# Mutating a nanobody against polyketide-8 synthase acyl carrier protein

The target is polyketide-8 synthase acyl carrier protein from Actinomycetes: MTTGHEDGGIDAGIRDEIRRIVADIVEVDVEEIGWNSHFWDELKADSLQGIEILSALERRFRITIEQSALAVMHDVQNTYEVVVAALAAARAGAR

The starting nanobody, numbered sequentially along its chain: QVQLQESGGGLVQAGGSLRLSCAASGSISSLVIMGWYRQAPGKQRELVAHSFRRGLKIYADSVKGRFTISRDNAKNTVYLQMNSLKPEDTAVYYCNAFRLLSGEVLEDYWGQGTQVTVSS

In silico complex, binder last:
Amino acid sequence: MTTGHEDGGIDAGIRDEIRRIVADIVEVDVEEIGWNSHFWDELKADSLQGIEILSALERRFRITIEQSALAVMHDVQNTYEVVVAALAAARAGAR
Amino acid sequence: QVQLQESGGGLVQAGGSLRLSCAASGSISSLVIMGWYRQAPGKQRELVAHSFRRGLKIYADSVKGRFTISRDNAKNTVYLQMNSLKPEDTAVYYCNAFRLLSGEVLEDYWGQGTQVTVSS
């Protein structure tokens, strides 16, 4: 049975981890969070929970995320891109 | 293999503008980020801007409001519009791109760099 779609690669792992972090902080079942589920409008996250998500991501991935990034971190896909950008910046700076 | 070709650097007076271009070729289908870094003499390379293939853009605080990154996915080209240039923007500007690999590993590619010099 084919599962519909499988992206593969490491981006699925990072997105799954983001989904689990968001589910824990917003207090919803992880199955309720799709890649494009809107944290504020659909999952009803508030601004304090947004800051908590940002902090948890910084700890999990050992990165720094500017608080201005919260303006674009409204679903797992955008949050994944913020995390990947922070990882890339850390790698480029260490060269 | 990915090749990056920059153009557009040069000498400009403070307050002026320049536009950098970077064309990517080769095995580009899995690149997730294209962007710009810069390195002034004696300093570490620093982020200027990232542009994701899906349209998200991230800027260093030092250039927000003055620099704009844009991307033409059909041409696999990224642009950096630099306005209100200051002498502290003087650096070699490097186009770069990142590919995600399995295991959360990024593979990075860099151009040769283009000099931007801002005189007062």
């Amino acid at each position: 049975m084919t599962t519909g779609h499988e992206d593969g690669g490491i981006d699925a792992g990072i997105r799954d981890e983001i989904r689990r972090i968001v589910a824990d902080i917003v207090e919803v079942d992880v199955e309720e969070i799709g890649w494009n589920s809107h944290f504020w409008d659909e999952l009803k996250a508030d601004s304090l929970q947004g800051i908590e998500i940002l902090s948890a991501l910084e700890r999990r991935f050992r990165i720094t995320i500017e608080q201005s990034a919260l303006a674009v971190m409204h679903d797992v896909q955008n949050t994944y891109e913020v995390v990947v950008a922070a990882l890339a910046a850390a790698r480029a700076g260490a060269r | 293999q990915v090749q990056l070709q920059e153009s557009g650097g040069g000498l400009v007076q403070a307050g002026g503008s320049l536009r950098l271009s970077c064309a990517a070729s080769g095995s580009i289908s899995s690149l997730v980020i294209m962007g710009w870094y810069r390195q002034a003499p004696g300093k570490q390379r620093e982020l200027v801007a990232h542009s994701f293939r899906r349209g998200l853009k991230i800027y260093a605080d030092s250039v927000k409001g003055r620099f704009t990154i844009s991307r033409d996915n059909a041409k696999n080209t990224v642009y950096l519009q630099m306005n209100s240039l200051k002498p502290e923007d003087t650096a070699v500007y490097y186009c770069n791109a990142f590919r995600l690999l399995s295991g959360e590993v990024l593979e990075d590619y860099w151009g040769q760099g283009t000099q931007v010099t801002v005189s007062s």

Every structure here is a model, and every effect on binding is computed from those models rather than measured.

## L56I + L100P

The starting binder has no reliable pose, so its Leu56 (CDR2) and Leu100 (CDR3) have no assignable partners. What do isoleucine and proline do there?

The pair ranks worse and is dropped. The pose stays uncertain, so contacts offer no explanation.

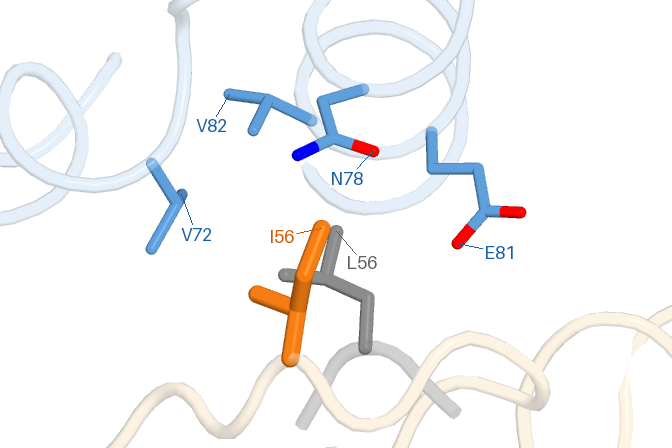
L56I near target Asn78 and Glu81, with the old side chain gray, the new orange and target residues blue. Throughout, dashed lines are the polar contacts of just the one model drawn; the discussion ignores those that don't recur across predictions.

## V32T

Binder Val32, in CDR1, likewise has no known partner. Does a similarly shaped polar residue matter?

The mutation is expected to help, and this design becomes the parent sequence. Thr32 makes no consistent target contact, leaving the reason unclear.

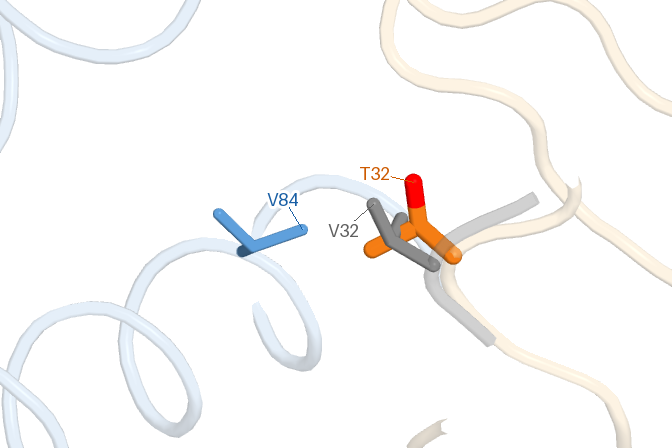
V32T with target Val84.

## I33V + F52L + E104L

Binder Ile33 touches target Val84, and Phe52 meets Glu81, Val84 and Ala85. In CDR3, Glu104 lies against target Ile14, Phe61 and Leu87, pairing with Arg60 but approaching the like-charged Glu17. How do these replacements fare?

They rank far better and are carried forward. Val33 grazes Val84, Leu52 keeps Glu81 and Ala85, and Leu104 adds Tyr80 to its nonpolar partners. Leucine plausibly suits this greasy patch better than a charge, though the mutations share the credit.

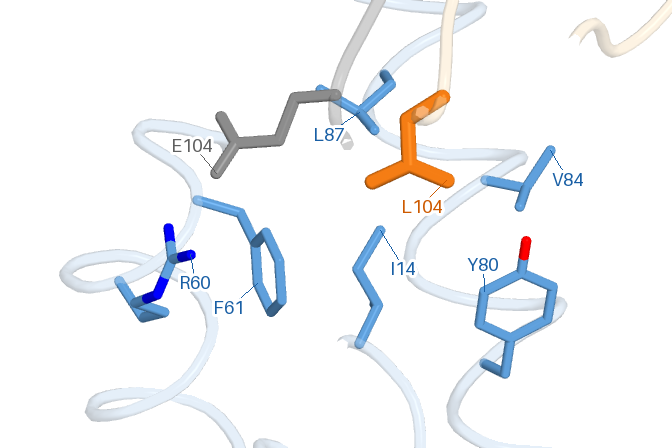
E104L among target Ile14, Arg60, Phe61, Tyr80 and Leu87.

## L56G + I58L

In CDR2, Leu56 touches target Val72, Asn78 and Glu81, while Ile58 touches Glu66 and Ala69. What follows from changing both?

Binding is predicted to improve, giving a new parent sequence. Gly56 only brushes Val72 and Leu58 keeps Ala69, while binder Thr32 and Val33 settle against target Val84. Less bulk may let CDR1 sit closer.

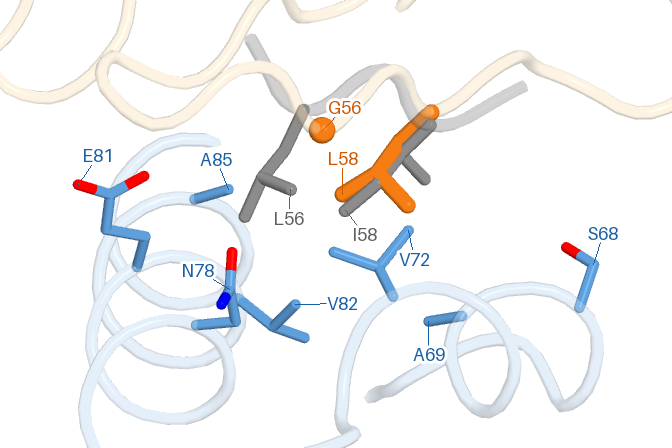
L56G + I58L near target Ala69, Val72, Asn78 and Glu81.

## G56L + L104V + L106E

Binder Gly56 skims target Val72, Leu104 contacts Ile14 and Phe61, and Leu106 lies along Leu87, Ala88 and Arg91. How does this combination compare?

It ranks far worse and is discarded. Leu56 reaches Asn78 and Glu81, but the pose moves, Val104 has no lasting partner and Glu106 hardly meets Arg91. Losing CDR3's hydrophobic contacts is a likely cause.

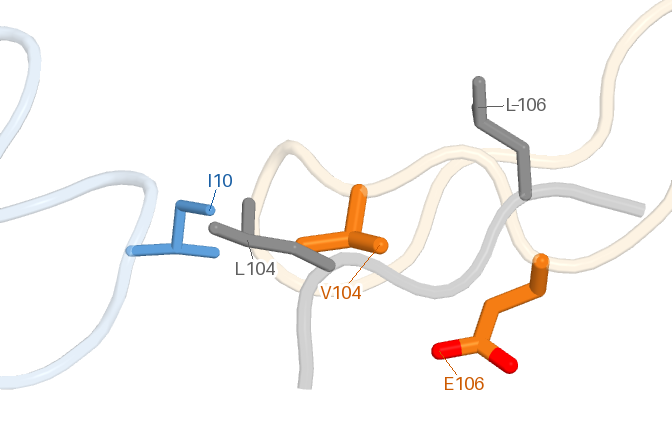
L104V + L106E with target Ile10, the old binder overlaid on the new pose.

## G56I + F98W + L106V

Binder Gly56 is near target Val72, Phe98 in CDR3 touches Ala88, and Leu106 spans Leu87, Ala88 and Arg91. What if all three change?

They are expected to hurt greatly, so the parent sequence stays. Ile56 gains contacts and Trp98 keeps Ala88, yet the binder shifts, CDR1 leaves Val84 and Val106 loses steady contact. Added bulk and shortened reach may both contribute.

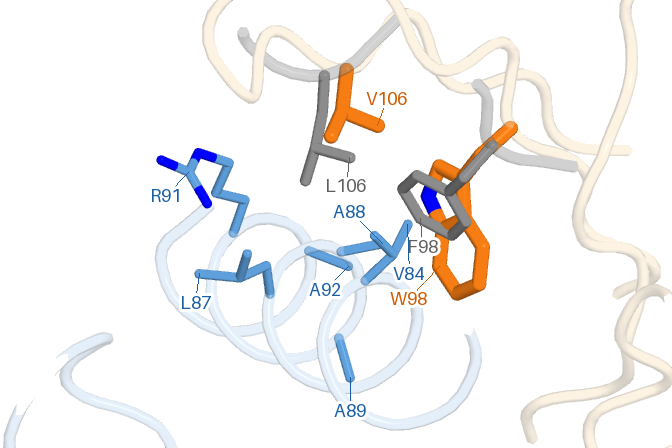
F98W + L106V near target Leu87, Ala88 and Arg91.

## F98Y + L106E + D108Y

Binder Phe98 and Leu106 both touch target Ala88, and Asp108 forms a salt bridge with Arg91. What comes of rearranging this part of CDR3?

The ranking is essentially unchanged, and nothing is kept. Glu106 takes over the salt bridge, Tyr98 adds Val84 and Leu87, and Tyr108 hydrogen-bonds to the backbone of Ala88 and Ala92. Lost contacts with target Tyr80 and Ile14 may offset these gains.

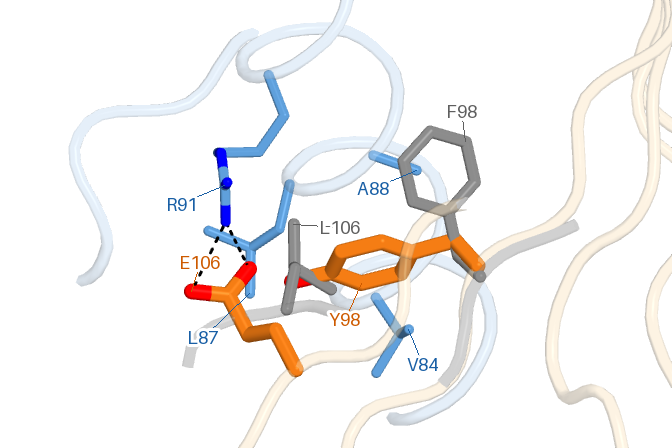
F98Y + L106E beside target Val84, Leu87, Ala88 and Arg91.

## L52F

Binder Leu52 rests against target Glu81 and Val82. What does restoring phenylalanine do?

It is predicted to diminish binding sharply and is rejected. Phe52 also reaches Val72 and Ala85, but the pose shifts, costing CDR1's contact with Val84 and binder Arg53's backbone hydrogen bond to Glu81. The ring seems too bulky here.

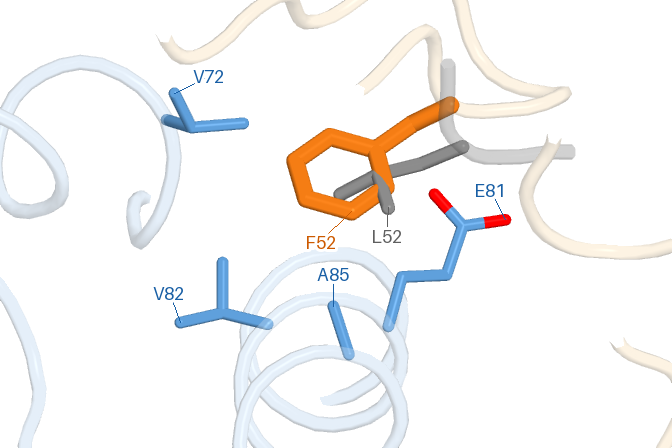
L52F among target Val72, Glu81, Val82 and Ala85.

## R53S + R54S

Both CDR2 arginines make backbone hydrogen bonds to target Glu81; Arg54 also touches Gln77 and bonds to Asn36. How do serines compare?

They rank worse, leaving the parent sequence in place. Each keeps the backbone bond and adds another hydrogen bond to Glu81. Removing positive charge near an acidic surface may outweigh that.

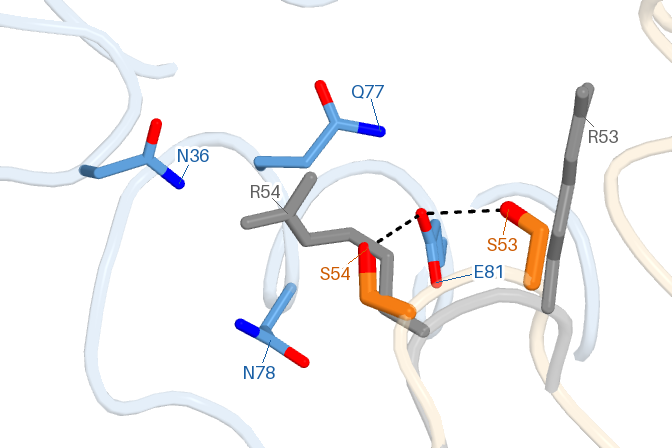
R53S + R54S with target Asn36, Gln77 and Glu81.

## R53S

Binder Arg53 meets target Glu81 through a backbone hydrogen bond. What happens when it changes alone?

This step ranks far worse and is set aside. Ser53 gains a bond to Glu81, while binder Leu100 loses target Val84. Arg53 evidently matters, though the contacts explain neither why nor why the double mutation is milder.

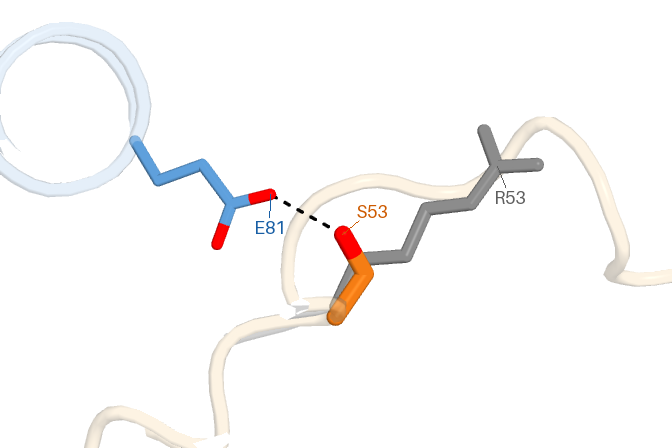
R53S beside target Glu81.

## R54Y + L101F + D108Y

Binder Arg54 engages target Asn36, Gln77 and Glu81, Leu101 grazes Ile10, and Asp108 pairs with Arg91. What is the effect of aromatics at these sites?

A large loss of binding is predicted, and they are dropped. No dependable pose emerges, so no single ring can be blamed.

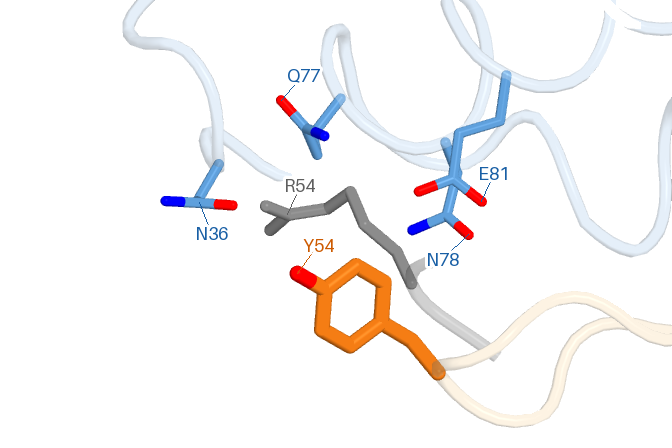
R54Y near target Asn36, Gln77 and Glu81.

## T32N + D108L

Binder Thr32 contacts target Glu81 and Val84, and Asp108 holds its salt bridge to Arg91. How do asparagine and leucine fare?

The pair is expected to hurt and is not kept. Asn32 retains only Val84, which binder Val33 loses, and Leu108 scarcely reaches Arg91. With no acid taking over, the missing salt bridge may contribute.

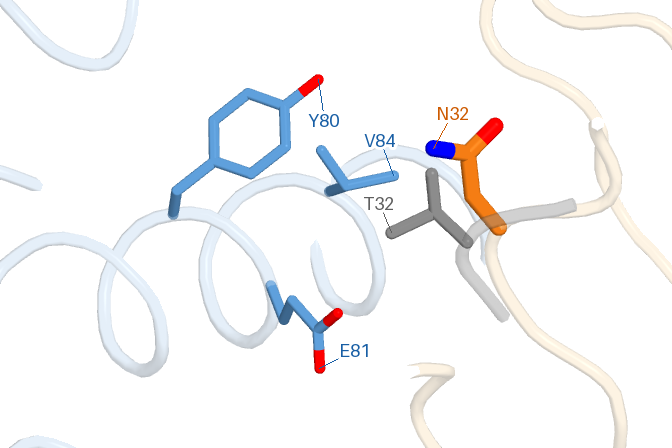
T32N with target Tyr80, Glu81 and Val84.

## R54S + F98A

Binder Arg54 touches target Asn36, Gln77 and Glu81, and Phe98 meets Ala88. What does shortening both do?

The result ranks better and becomes the parent sequence. Ser54 hydrogen-bonds to Glu81, and Ala98 makes only faint contact with Ala88. Binder Leu100 gains target Leu87, and framework Tyr37 bonds to the backbone of target Ala89. Removing the ring may let these neighbors approach the helix.

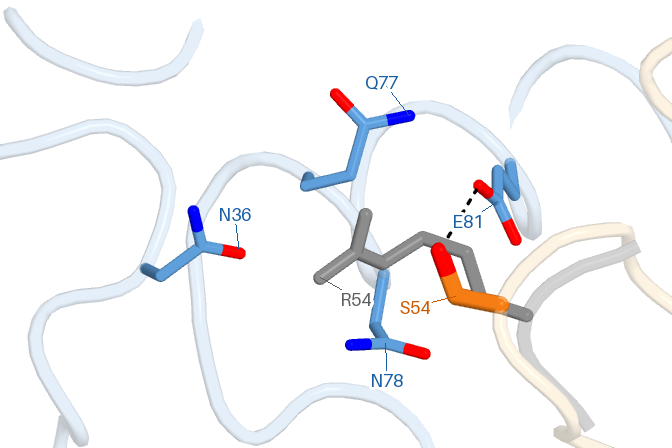
R54S near target Asn36, Gln77 and Glu81.

## S54R

Binder Ser54 hydrogen-bonds to target Glu81. Does returning to arginine, with Ala98 retained, make a difference?

The ranking holds about level, so serine stays. Arg54 regains Asn36 and Gln77 and touches Asn78, while binder Leu58 loses target Val72. Since either residue serves, the previous gain probably comes from F98A.

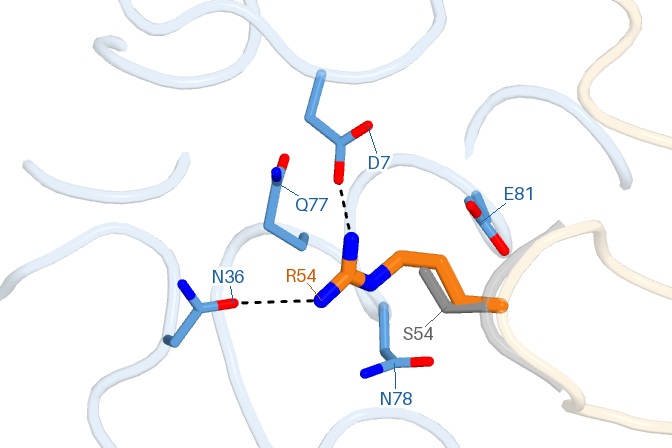
S54R with target Asn36, Gln77, Asn78 and Glu81.

## V33I + H50Y + S54G

Binder Val33 touches target Val84 and Ala85, His50 in CDR2 touches Ala85, and Ser54 bonds to Glu81. Where do these mutations lead?

They rank far worse and are discarded. Ile33 and Tyr50 keep the same partners, while Gly54 retains only the backbone bond. Binder Tyr37 loses its hydrogen bond, and Leu52 and Leu58 lose target Val82 and Val72, suggesting that extra bulk over Ala85 loosens the fit.

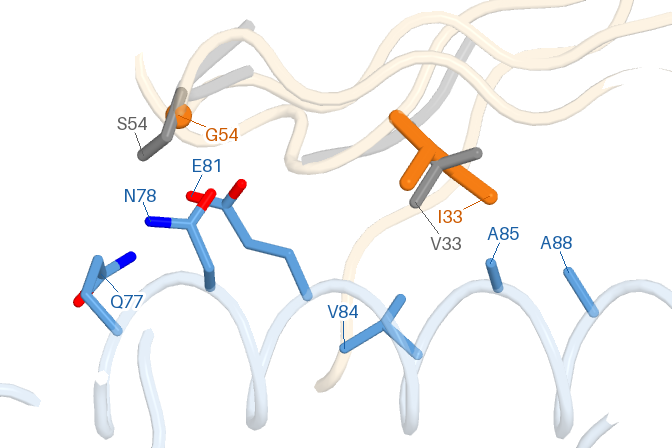
V33I + S54G near target Glu81, Val84 and Ala85.

## V33P + G56N + L58I

Binder Val33 sits against target Val84 and Ala85, Gly56 brushes Val72 and Asn78, and Leu58 covers Ala69 and Val72. What does this set do?

It is expected to hurt badly and is rejected. The pose becomes uncertain. Replacing valine with proline, or replacing glycine, could distort the loops, but no contacts are available to check.

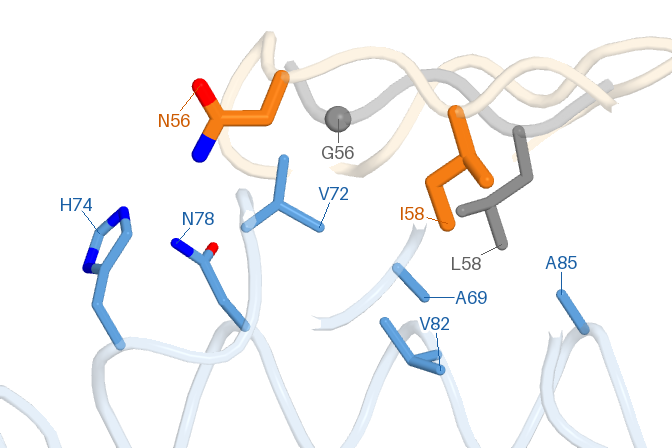
G56N + L58I near target Ala69, Val72 and Asn78.

## R53S + G56L + L101V

Binder Arg53 makes a backbone bond to target Glu81, Gly56 skims Val72 and Asn78, and Leu101 grazes Ile10. What is their joint effect when mutated?

Predicted binding falls steeply, and the parent sequence stands. Ser53 trades the backbone bond for another hydrogen bond, Leu56 presses against Val72 and Asn78, and Val101 still grazes Ile10. Binder Leu52 and Leu58 lose target Val82 and Ala69. R53S, harmful alone earlier, may be enough to explain the drop.

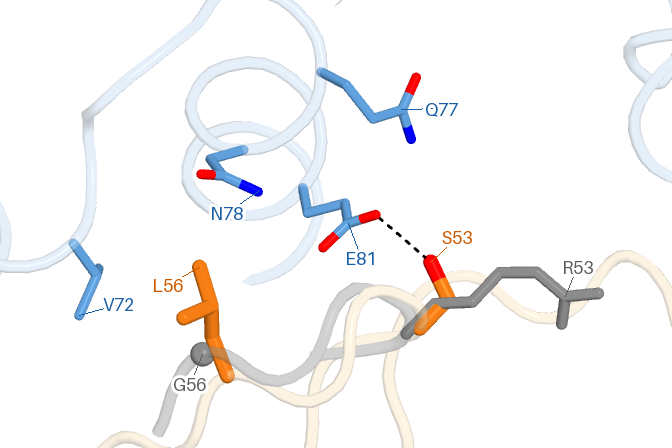
R53S + G56L with target Val72, Asn78 and Glu81.

## The resulting design

The best design carries V32T + I33V + F52L + R54S + L56G + I58L + F98A + E104L. It ranks far better than the start and has a confidently predicted interface.

Its sequence is: QVQLQESGGGLVQAGGSLRLSCAASGSISSLTVMGWYRQAPGKQRELVAHSLRSGGKLYADSVKGRFTISRDNAKNTVYLQMNSLKPEDTAVYYCNAARLLSGLVLEDYWGQGTQVTVSS

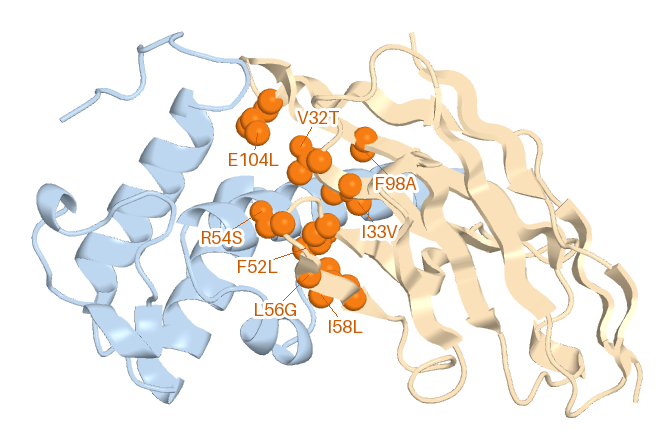
The whole complex, with the target pale blue, the binder pale orange and side chains that differ from the start as orange spheres.

## What the predictions favor

The models favor CDR3 leucines over the target's nonpolar surface: Leu100 on Ile14, Tyr80, Val84 and Leu87, Leu104 on Ile14 and Phe61, and Leu106 on Leu87, Ala88 and Arg91. An acid such as binder Asp108 suits target Arg91.

Along the target helix from Glu81 to Ala89, they favor modest binder side chains: Thr32, Val33, Leu52 and Ala98, with His50 and Tyr37 alongside. Target Glu81 takes hydrogen bonds from binder Arg53 and from serine or arginine at 54, while binder Leu58 covers target Ala69 and Val72.

The clearest things to avoid in the binder are phenylalanine at 52 and serine at 53. Replacing Gly56 or shortening Leu104 or Leu106 to valine also looks unfavorable, although these appear only alongside other mutations. A residue that gains contacts can still accompany a worse prediction when its neighbors lose theirs.